# Fitting a nanobody to a bacterial esterase

How can a binder cover greasy side chains when charges lie all around them? This site, on an SGNH hydrolase-type esterase domain-containing protein from a Candidatus Rokubacteria bacterium, mixes hydrophobic strand residues with acidic and basic helices and loops. Burying nonpolar surface pays, but buried polar groups need partners to replace the water they lose.

The target: MTAEQMIAGLKQLAVRARTAGIKIFGGTLLPFENETFLPGAWTPAREKTRQAVNEWIREGGAFDAVIDFDQALRDPEHPTSMVPAYDCGDHLHPGDLGYTKMGDAIELKLFE

The starting nanobody: EVQLVESGGGLVQAGGSLRLSCVASGISFIIPRMAWYRQPPGNERDWVATIAGKNTEYADSVKGRFTVSRDNAKNTLYLQMNSLEPEDTATYYCWDAFRDIWGQGTLVTVSS

In silico complex, binder last:
Amino acid sequence: MTAEQMIAGLKQLAVRARTAGIKIFGGTLLPFENETFLPGAWTPAREKTRQAVNEWIREGGAFDAVIDFDQALRDPEHPTSMVPAYDCGDHLHPGDLGYTKMGDAIELKLFE
Amino acid sequence: EVQLVESGGGLVQAGGSLRLSCVASGISFIIPRMAWYRQPPGNERDWVATIAGKNTEYADSVKGRFTVSRDNAKNTLYLQMNSLEPEDTATYYCWDAFRDIWGQGTLVTVSS
């Protein structure tokens, strides 16, 4: 799936929400380099796709607000991976601290 | 709570330039749709410029002289004002389209 195909799908969801008078929030995609859940799923090309989709989520203007999960959980030293403490160990799924960090990023001010 | 704080206003000679900043504090999410307004002394608040993601729009009176931009990493909206005229004298306000909130304003005075 290309970045263009993913973005087209997200645009369609945003248009449907706006037509229905529903606020829609975007969330950026988490990094998954070296993930072991589906071996070989991560590639440099898929990382480029993730970054392109995330840039569009941040900058495309389609969402009423954007929750930057990628920035919240990614390792500043290795930004294609999660901070190790947030990782459950498979480099794909957050552990307890990671899910807590994601929950904290969904600030109550979004719903007020 | 979300707070918008404008800065960068001041006294400037006609033909001069200023850069205004608006920092959105107290949140970690991105607000893609923001705007600048201005209120000349004794007058109504007038729209100046809007940014929605990468898209920008300008009032005819400032087109070509003012540039709106943003830095999502700093939660900061900018207004670069060039070729200032005495008619640009106003209190400039930042507006958050998502929550319909305003900053306190920053005064710009353009002398002849």

All structures and binding outcomes here come from computation, not measurement. Numbering is sequential along each chain, not an antibody scheme. Mutated residues are always the binder's, and the partners they touch are the target's. Each variant is built from and compared with the current lead, initially the starting nanobody.

## Ser28Gly and Arg99Gly

Q: Ser28 in CDR1 hydrogen-bonds to Glu107. Arg99 in CDR3 contacts Lys109 and forms a salt bridge with Glu112. What is the predicted consequence of making both glycine?

A: Essentially unaltered binding, so the lead stays. Gly28 keeps a backbone hydrogen bond to Glu107, while Gly99 makes no steady contact. Both side chains seem dispensable here.

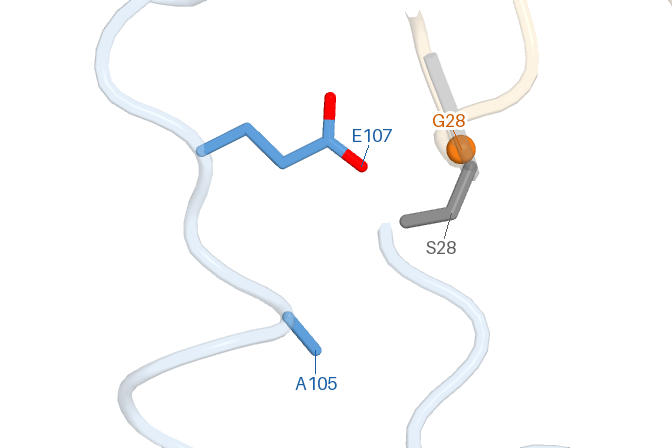
Ser28Gly near Ala105 and Glu107, with the old side chain gray, the new residue orange and the target blue. Dashes in these pictures mark polar contacts in a single prediction; the text counts only contacts that most of the models share.

## Arg33Val

Q: Arg33 in CDR1 forms a salt bridge with Asp64 and hydrogen-bonds to the Gly61 and Ala62 backbone, but lies near the like-charged Arg18. Is valine likely to gain or lose affinity?

A: Likely to lose a great deal, and no reliable complex emerges. Valine cannot replace those polar bonds, which probably outweigh the repulsion.

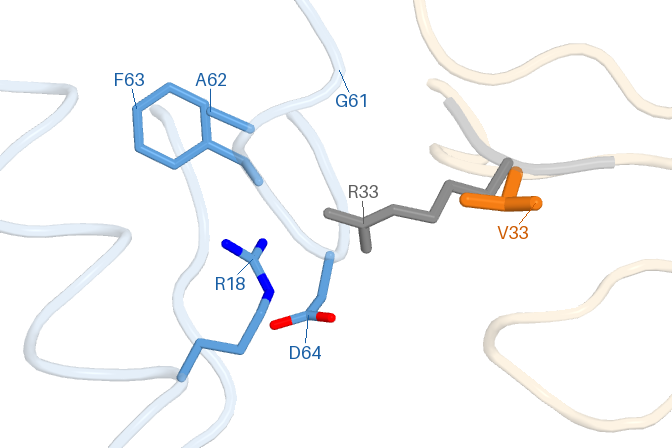
Arg33Val on the earlier pose, near Arg18, Gly61 and Asp64.

## Ser28Asp, Arg33Ser and Arg99His

Q: These residues engage Glu107, Asp64 and Glu112, respectively. Would the variant be expected to bind less well?

A: Yes, far less well, with no settled pose. Losing Arg33 may suffice, though Asp28 could also repel the target's Glu107.

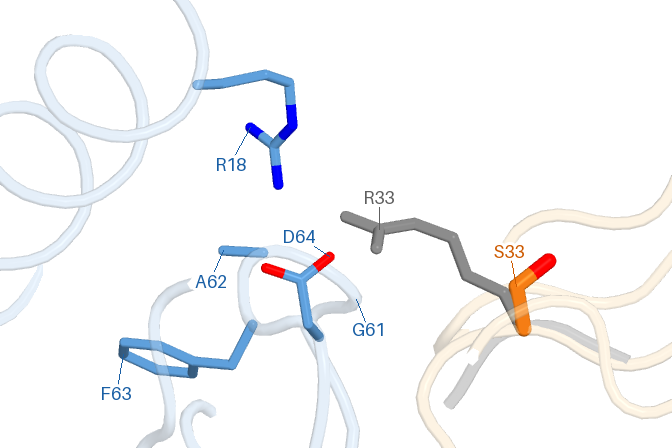
Arg33Ser on the earlier pose, near Gly61, Ala62 and Asp64.

## Ile27Asn, Phe29Ser and Arg33Leu

Q: Ile27 grazes Glu107 and Lys109, Phe29 rests on those and Leu110, and Arg33 pairs with Asp64. Would dropping this variant mean missing a better binder?

A: No, predicted binding falls sharply and its placement is uncertain. Removing an aromatic ring and the arginine together leaves the blame unassigned.

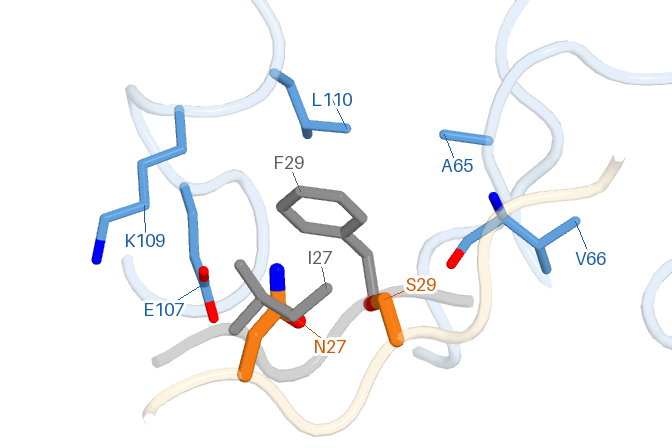
Phe29Ser and Ile27Asn on the earlier pose, near Glu107, Lys109 and Leu110.

## Lys54Arg and Phe98Leu

Q: Lys54 in CDR2 lies against Glu59, their backbones hydrogen-bonded. Phe98 in CDR3 covers Lys23, Phe25, Asp64, Ala65 and Leu110. What happens to predicted binding?

A: It is enhanced, and this becomes the current lead. Arg54 keeps the Glu59 contacts and adds a salt bridge to Glu55, plausibly through its longer reach. Leu98 retains most of the packing and hydrogen-bonds through its backbone to Lys23. Either mutation could be responsible.

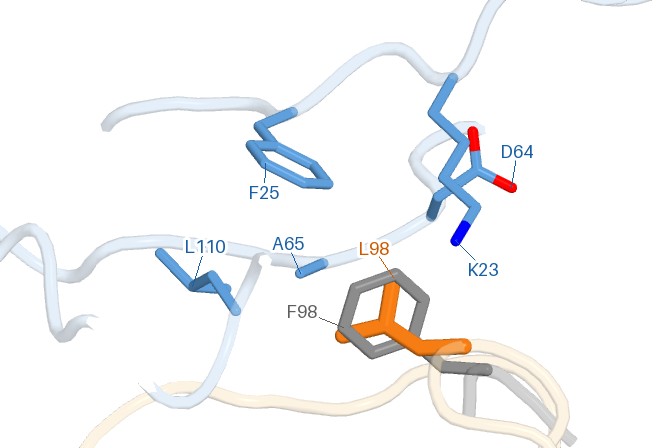
Phe98Leu near Lys23, Phe25, Asp64 and Leu110.

## Gly26Phe and Arg33Gly

Q: The Gly26 backbone hydrogen-bonds to Lys109, while Arg33 now only brushes Gly61. Is a gain or loss of affinity likely?

A: A large loss is likely, with no dependable pose. Phenylalanine may crowd the target's Lys109, or Arg33 may matter more than its faint contact suggests.

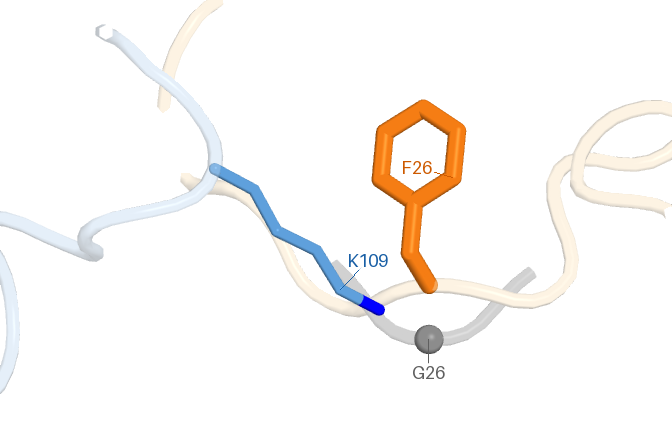
Gly26Phe on the earlier pose, beside Lys109.

## Ile30Leu

Q: Ile30 in CDR1 sits against Arg58 and Val66, sharing a backbone hydrogen bond with the latter. Would its isomer be expected to bind less well?

A: No, better, and it becomes the current lead. The pose shifts, and Leu30 meets Phe25, Ile67 and Glu107. The binder's Phe29 gains contacts with Asp68, Gln71 and Ala72, while its Gly26 and Ser28 lose backbone bonds. Moving the branch away from the backbone may help the loop settle onto the hydrophobic strands.

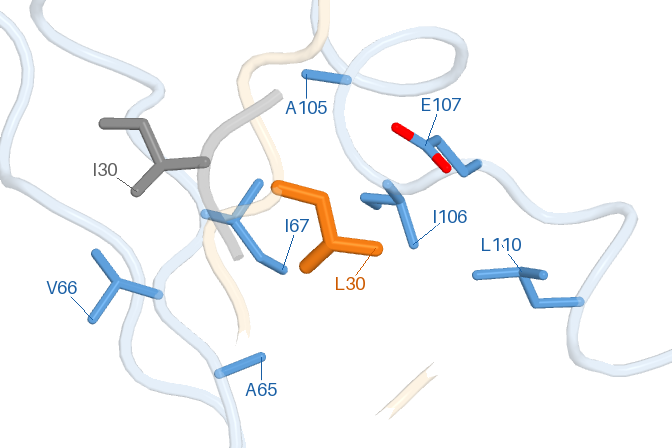
Ile30Leu near Val66, Ile67 and Glu107, with the old binder laid onto the new pose.

## Leu30Ile and Pro32Val

Q: Leu30 contacts Phe25, Ile67 and Glu107, and Pro32 skims Asp64 and Ala65. Would skipping this variant forfeit a better binder?

A: No, predicted binding declines. Ile30 touches Ile67, Glu107 and Leu110, and Val32 finds no steady partner. Both Ile30 and the binder's Leu98 lose touch with the target's Phe25, which may explain the decline.

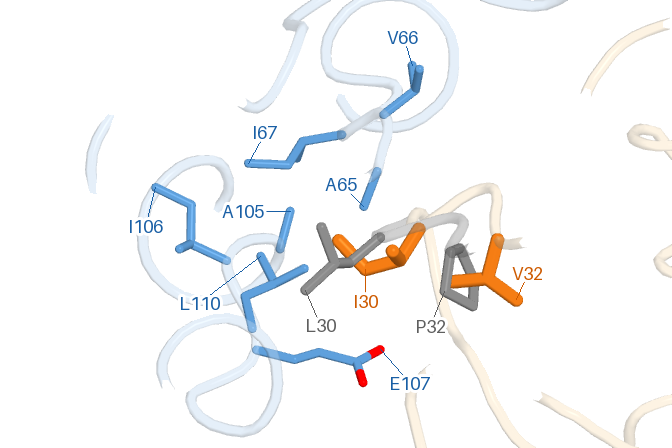
Leu30Ile and Pro32Val near Ala65, Ile67, Glu107 and Leu110.

## Leu30Tyr, Ile31Glu and Gly53Met

Q: Leu30 lies on Phe25 and Ile67, Ile31 pairs backbones with Val66, and Gly53 in CDR2 grazes Arg58, Glu59 and Gly61. What is the predicted effect?

A: Greatly reduced binding, without a credible complex. Added bulk or a new charge beside the hydrophobic strand could be responsible.

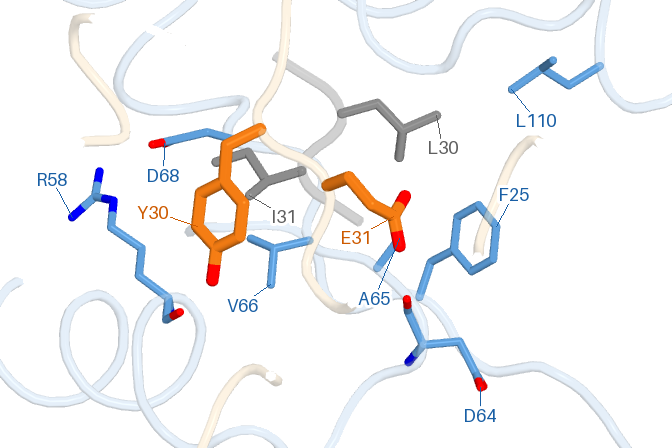
Leu30Tyr and Ile31Glu on the earlier pose, near Phe25, Asp64 and Val66.

## Phe29Tyr and Ile31Pro

Q: Phe29 pairs backbones with Asp68 and rests on Gln71, Ala72, Lys101 and Ala105. Ile31 pairs backbones with Val66. Is affinity likely to rise or fall?

A: Likely to fall steeply, and the pose is unresolved. Proline lacks an amide hydrogen and could break the Val66 pairing, though tyrosine's part is unknown.

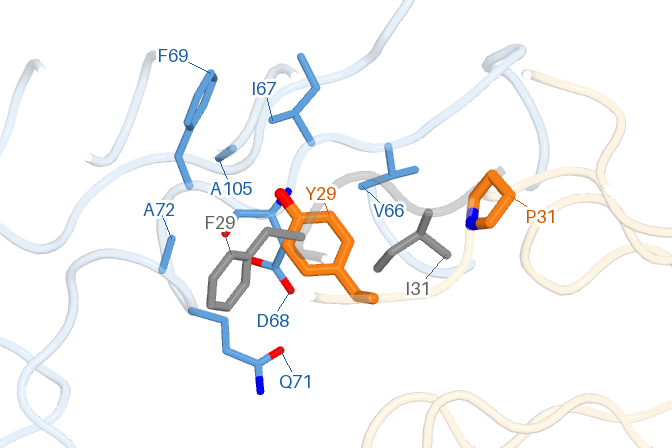
Phe29Tyr and Ile31Pro on the earlier pose, near Val66, Asp68 and Gln71.

## Pro32Leu and Arg54Ala

Q: Pro32 lightly touches Asp64 and Ala65, while Arg54 now forms salt bridges with Glu55 and Glu59. Would this variant be expected to bind less well?

A: Yes, much less well, with no trustworthy pose. Alanine leaves the target's glutamates without their partner, a plausible cause that cannot be separated from Leu32.

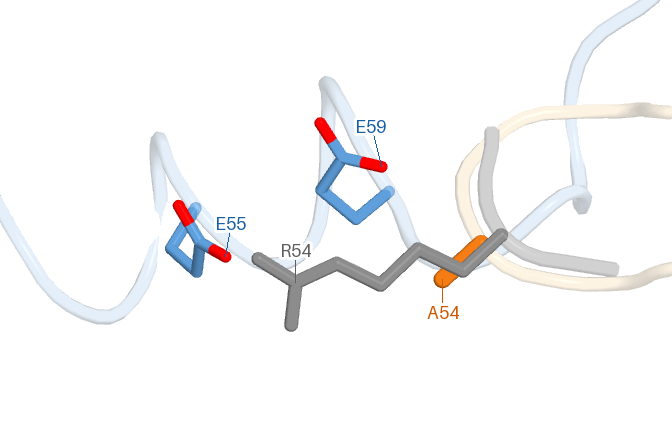
Arg54Ala beside Glu55 and Glu59.

## Gly53Val

Q: Gly53 makes only glancing contact with Arg58, Glu59 and Gly61. Would discarding the valine variant sacrifice a better binder?

A: No, predicted binding collapses and no clear pose remains. This lone mutation suggests that there is little room here, or that the loop needs backbone angles that glycine adopts most easily.

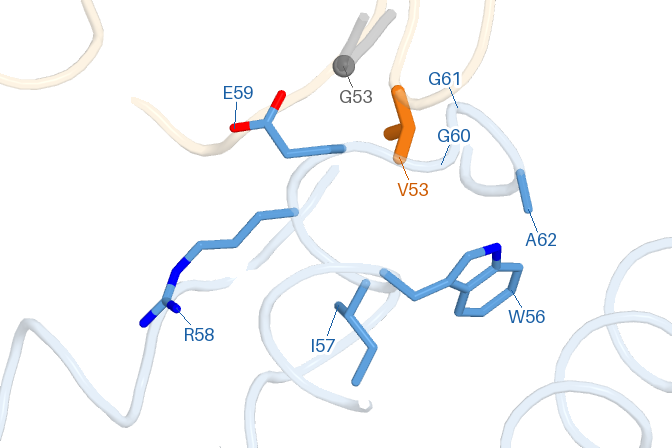
Gly53Val on the earlier pose, near Arg58, Glu59 and Gly61.

## Ser28Arg, Gly53Asn and Arg54Lys

Q: Ser28 hydrogen-bonds to Glu107, Gly53 skirts Glu59, and Arg54 pairs with Glu55 and Glu59. How does modelled binding respond?

A: It is severely reduced, and the docking is uncertain. Lys54 is tolerated in the starting design, so suspicion falls more on losing Gly53 or adding Arg28.

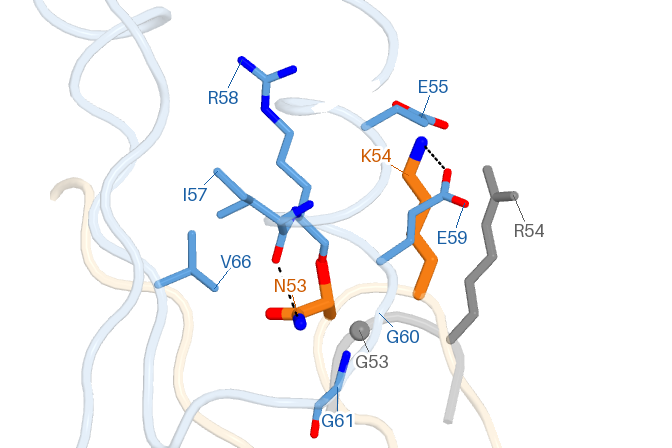
Gly53Asn and Arg54Lys near Glu55, Arg58 and Glu59.

## Phe29Tyr, Leu30Lys and Arg54Lys

Q: Phe29 sits by Gln71 and Ala72, Leu30 on Phe25 and Ile67, and Arg54 by Glu55 and Glu59. Should affinity grow or shrink?

A: It is predicted to shrink greatly, with no convincing pose. Lys30 brings charge to a hydrophobic contact, a likely but unisolated cost.

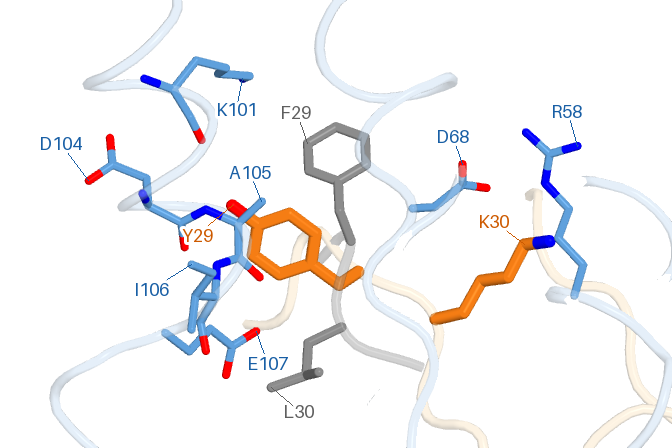
Phe29Tyr and Leu30Lys on the earlier pose, near Arg58, Asp68 and Ala105.

## Phe29Tyr, Arg33Ala and Gly53Trp

Q: Phe29 pairs backbones with Asp68, Arg33 now holds Asp64 by backbone and salt bridge, and Gly53 brushes Glu59. Is weaker binding expected?

A: Yes, far weaker, with no firm placement. Arg33 and Gly53 are each costly to replace with valine, so this says little about Tyr29.

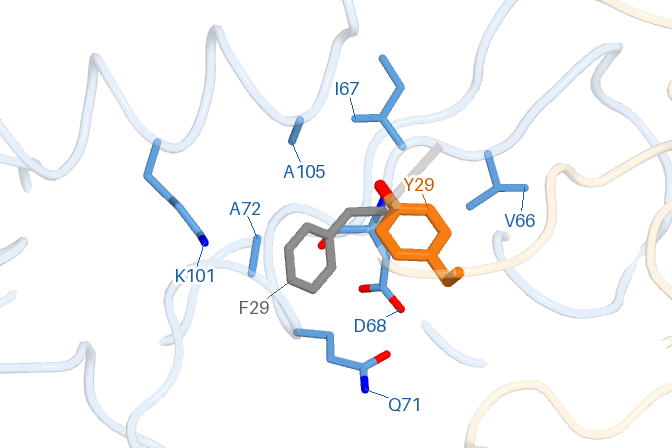
Phe29Tyr on the earlier pose, near Asp68, Gln71 and Ala72.

## Ile31Phe, Arg33Lys and Arg54Tyr

Q: These residues engage Val66, Asp64 and the Glu55–Glu59 pair, respectively. Would passing over this variant mean missing a better binder?

A: No, computed binding drops heavily and the complex is ill-defined. Lys33 keeps a positive charge, but Tyr54 cannot form salt bridges and Phe31 adds bulk. Any of them might contribute.

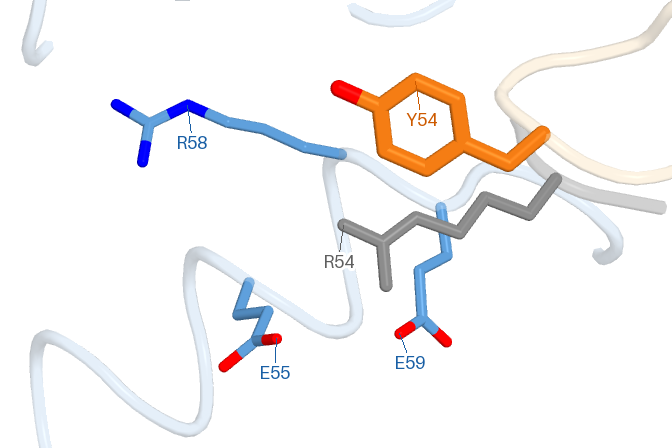
Arg54Tyr near Glu55, Arg58 and Glu59.

## Ser28Arg and Leu30Lys

Q: Ser28 hydrogen-bonds to Glu107, which Leu30 touches along with Phe25 and Ile67. What do the new positive charges do to predicted binding?

A: They reduce it greatly, leaving no reliable pose. Any attraction to the target's Glu107 apparently fails to repay lost hydrophobic packing or added bulk.

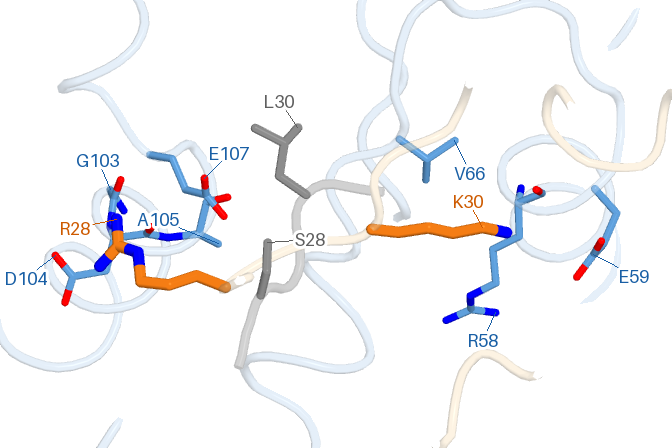
Leu30Lys and Ser28Arg on the earlier pose, near Arg58, Asp104 and Glu107.

## Phe29Tyr, Leu30Ile and Asn55Arg

Q: Phe29 contacts Gln71 and Ala72, Leu30 contacts Phe25 and Ile67, and Asn55 in CDR2 lies against Gly61. Is affinity likely to be gained or lost?

A: Likely lost, by a wide margin, with the pose in doubt. Isoleucine has already trailed leucine at position 30, but the contacts do not explain so large a drop.

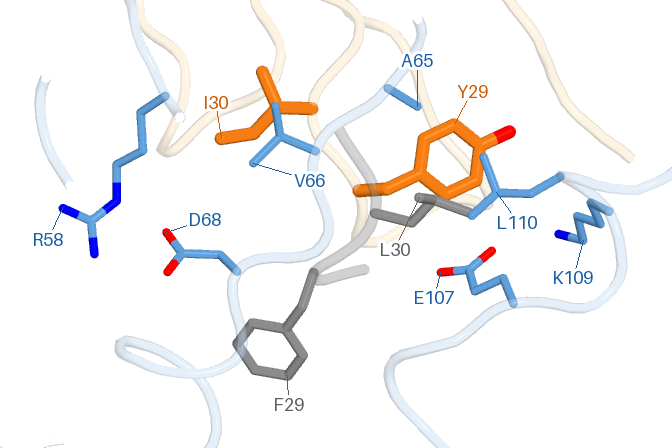
Phe29Tyr and Leu30Ile near Val66, Asp68 and Glu107.

## Phe29Tyr, Pro32Val and Arg99His

Q: Phe29 lies by Asp68, Gln71 and Ala72, and Pro32 grazes Asp64 and Ala65. Arg99 now pairs with Glu107 and touches Leu110. Would this variant be expected to bind less well?

A: No, far better, and it becomes the current lead. The pose shifts, placing Tyr29 on Glu107, Lys109 and Leu110, much like the original phenylalanine. Val32 nestles against Gly61, Phe63, Asp64 and Ala65 and pairs backbones with Asp64. His99 hydrogen-bonds to the Lys109 backbone. Replacing proline frees an amide hydrogen, which may help, but each of these mutations also appears in a poorer variant. The benefit seems to depend on context.

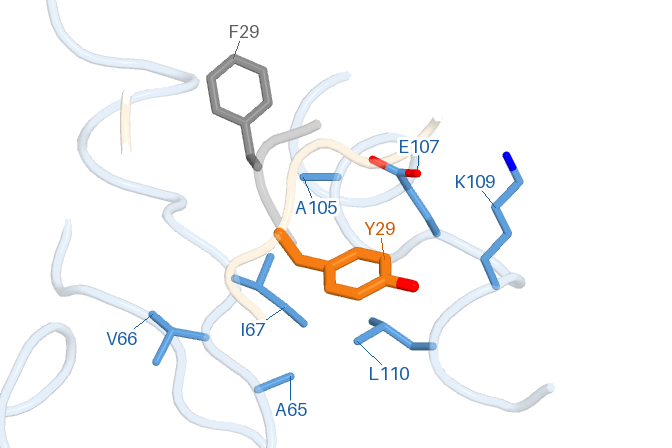
Phe29Tyr near Glu107, Lys109 and Leu110.

## What this target wants

The best design carries Phe29Tyr, Ile30Leu, Pro32Val, Lys54Arg, Phe98Leu and Arg99His. It has a confidently modelled interface and is predicted to bind far better than the start.

Its sequence: EVQLVESGGGLVQAGGSLRLSCVASGISYLIVRMAWYRQPPGNERDWVATIAGRNTEYADSVKGRFTVSRDNAKNTLYLQMNSLEPEDTATYYCWDALHDIWGQGTLVTVSS

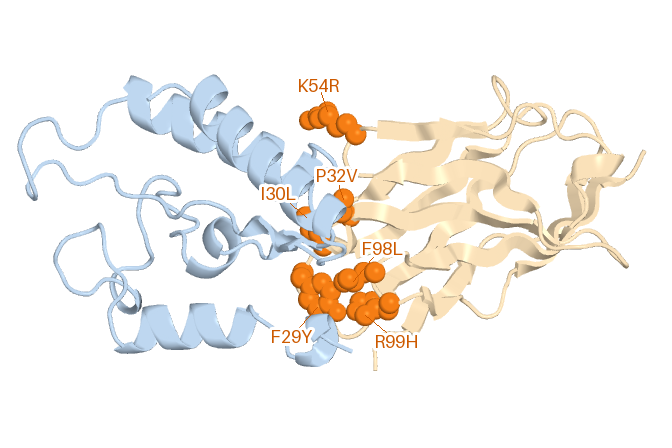
The final complex, with the target pale blue, the binder pale orange and the changed side chains as orange spheres.

The predictions favor a CDR1 that combines nonpolar packing with backbone hydrogen bonds. They place an aromatic residue at binder position 29 against the target's Glu107, Lys109 and Leu110. Leu30, the only improvement isolated by a single mutation, finally rests on the target's Arg58 and Val66. Its backbone pairs with Val66, and that of the compact Val32 with the target's Asp64.

Around this core, they favor arginine at binder position 54 for the target's Glu55 and Glu59, and leucine at 98 for its Lys23 and Phe25. Binder position 99 appears not to need a salt bridge.

They also favor keeping the binder's Gly53 and Arg33. Every variant replacing either fares far worse, although the final contacts do not explain their importance. On weaker evidence from combined mutations, they disfavor charge or a large ring at binder positions 30 and 31, proline at 31, and an uncharged residue at 54.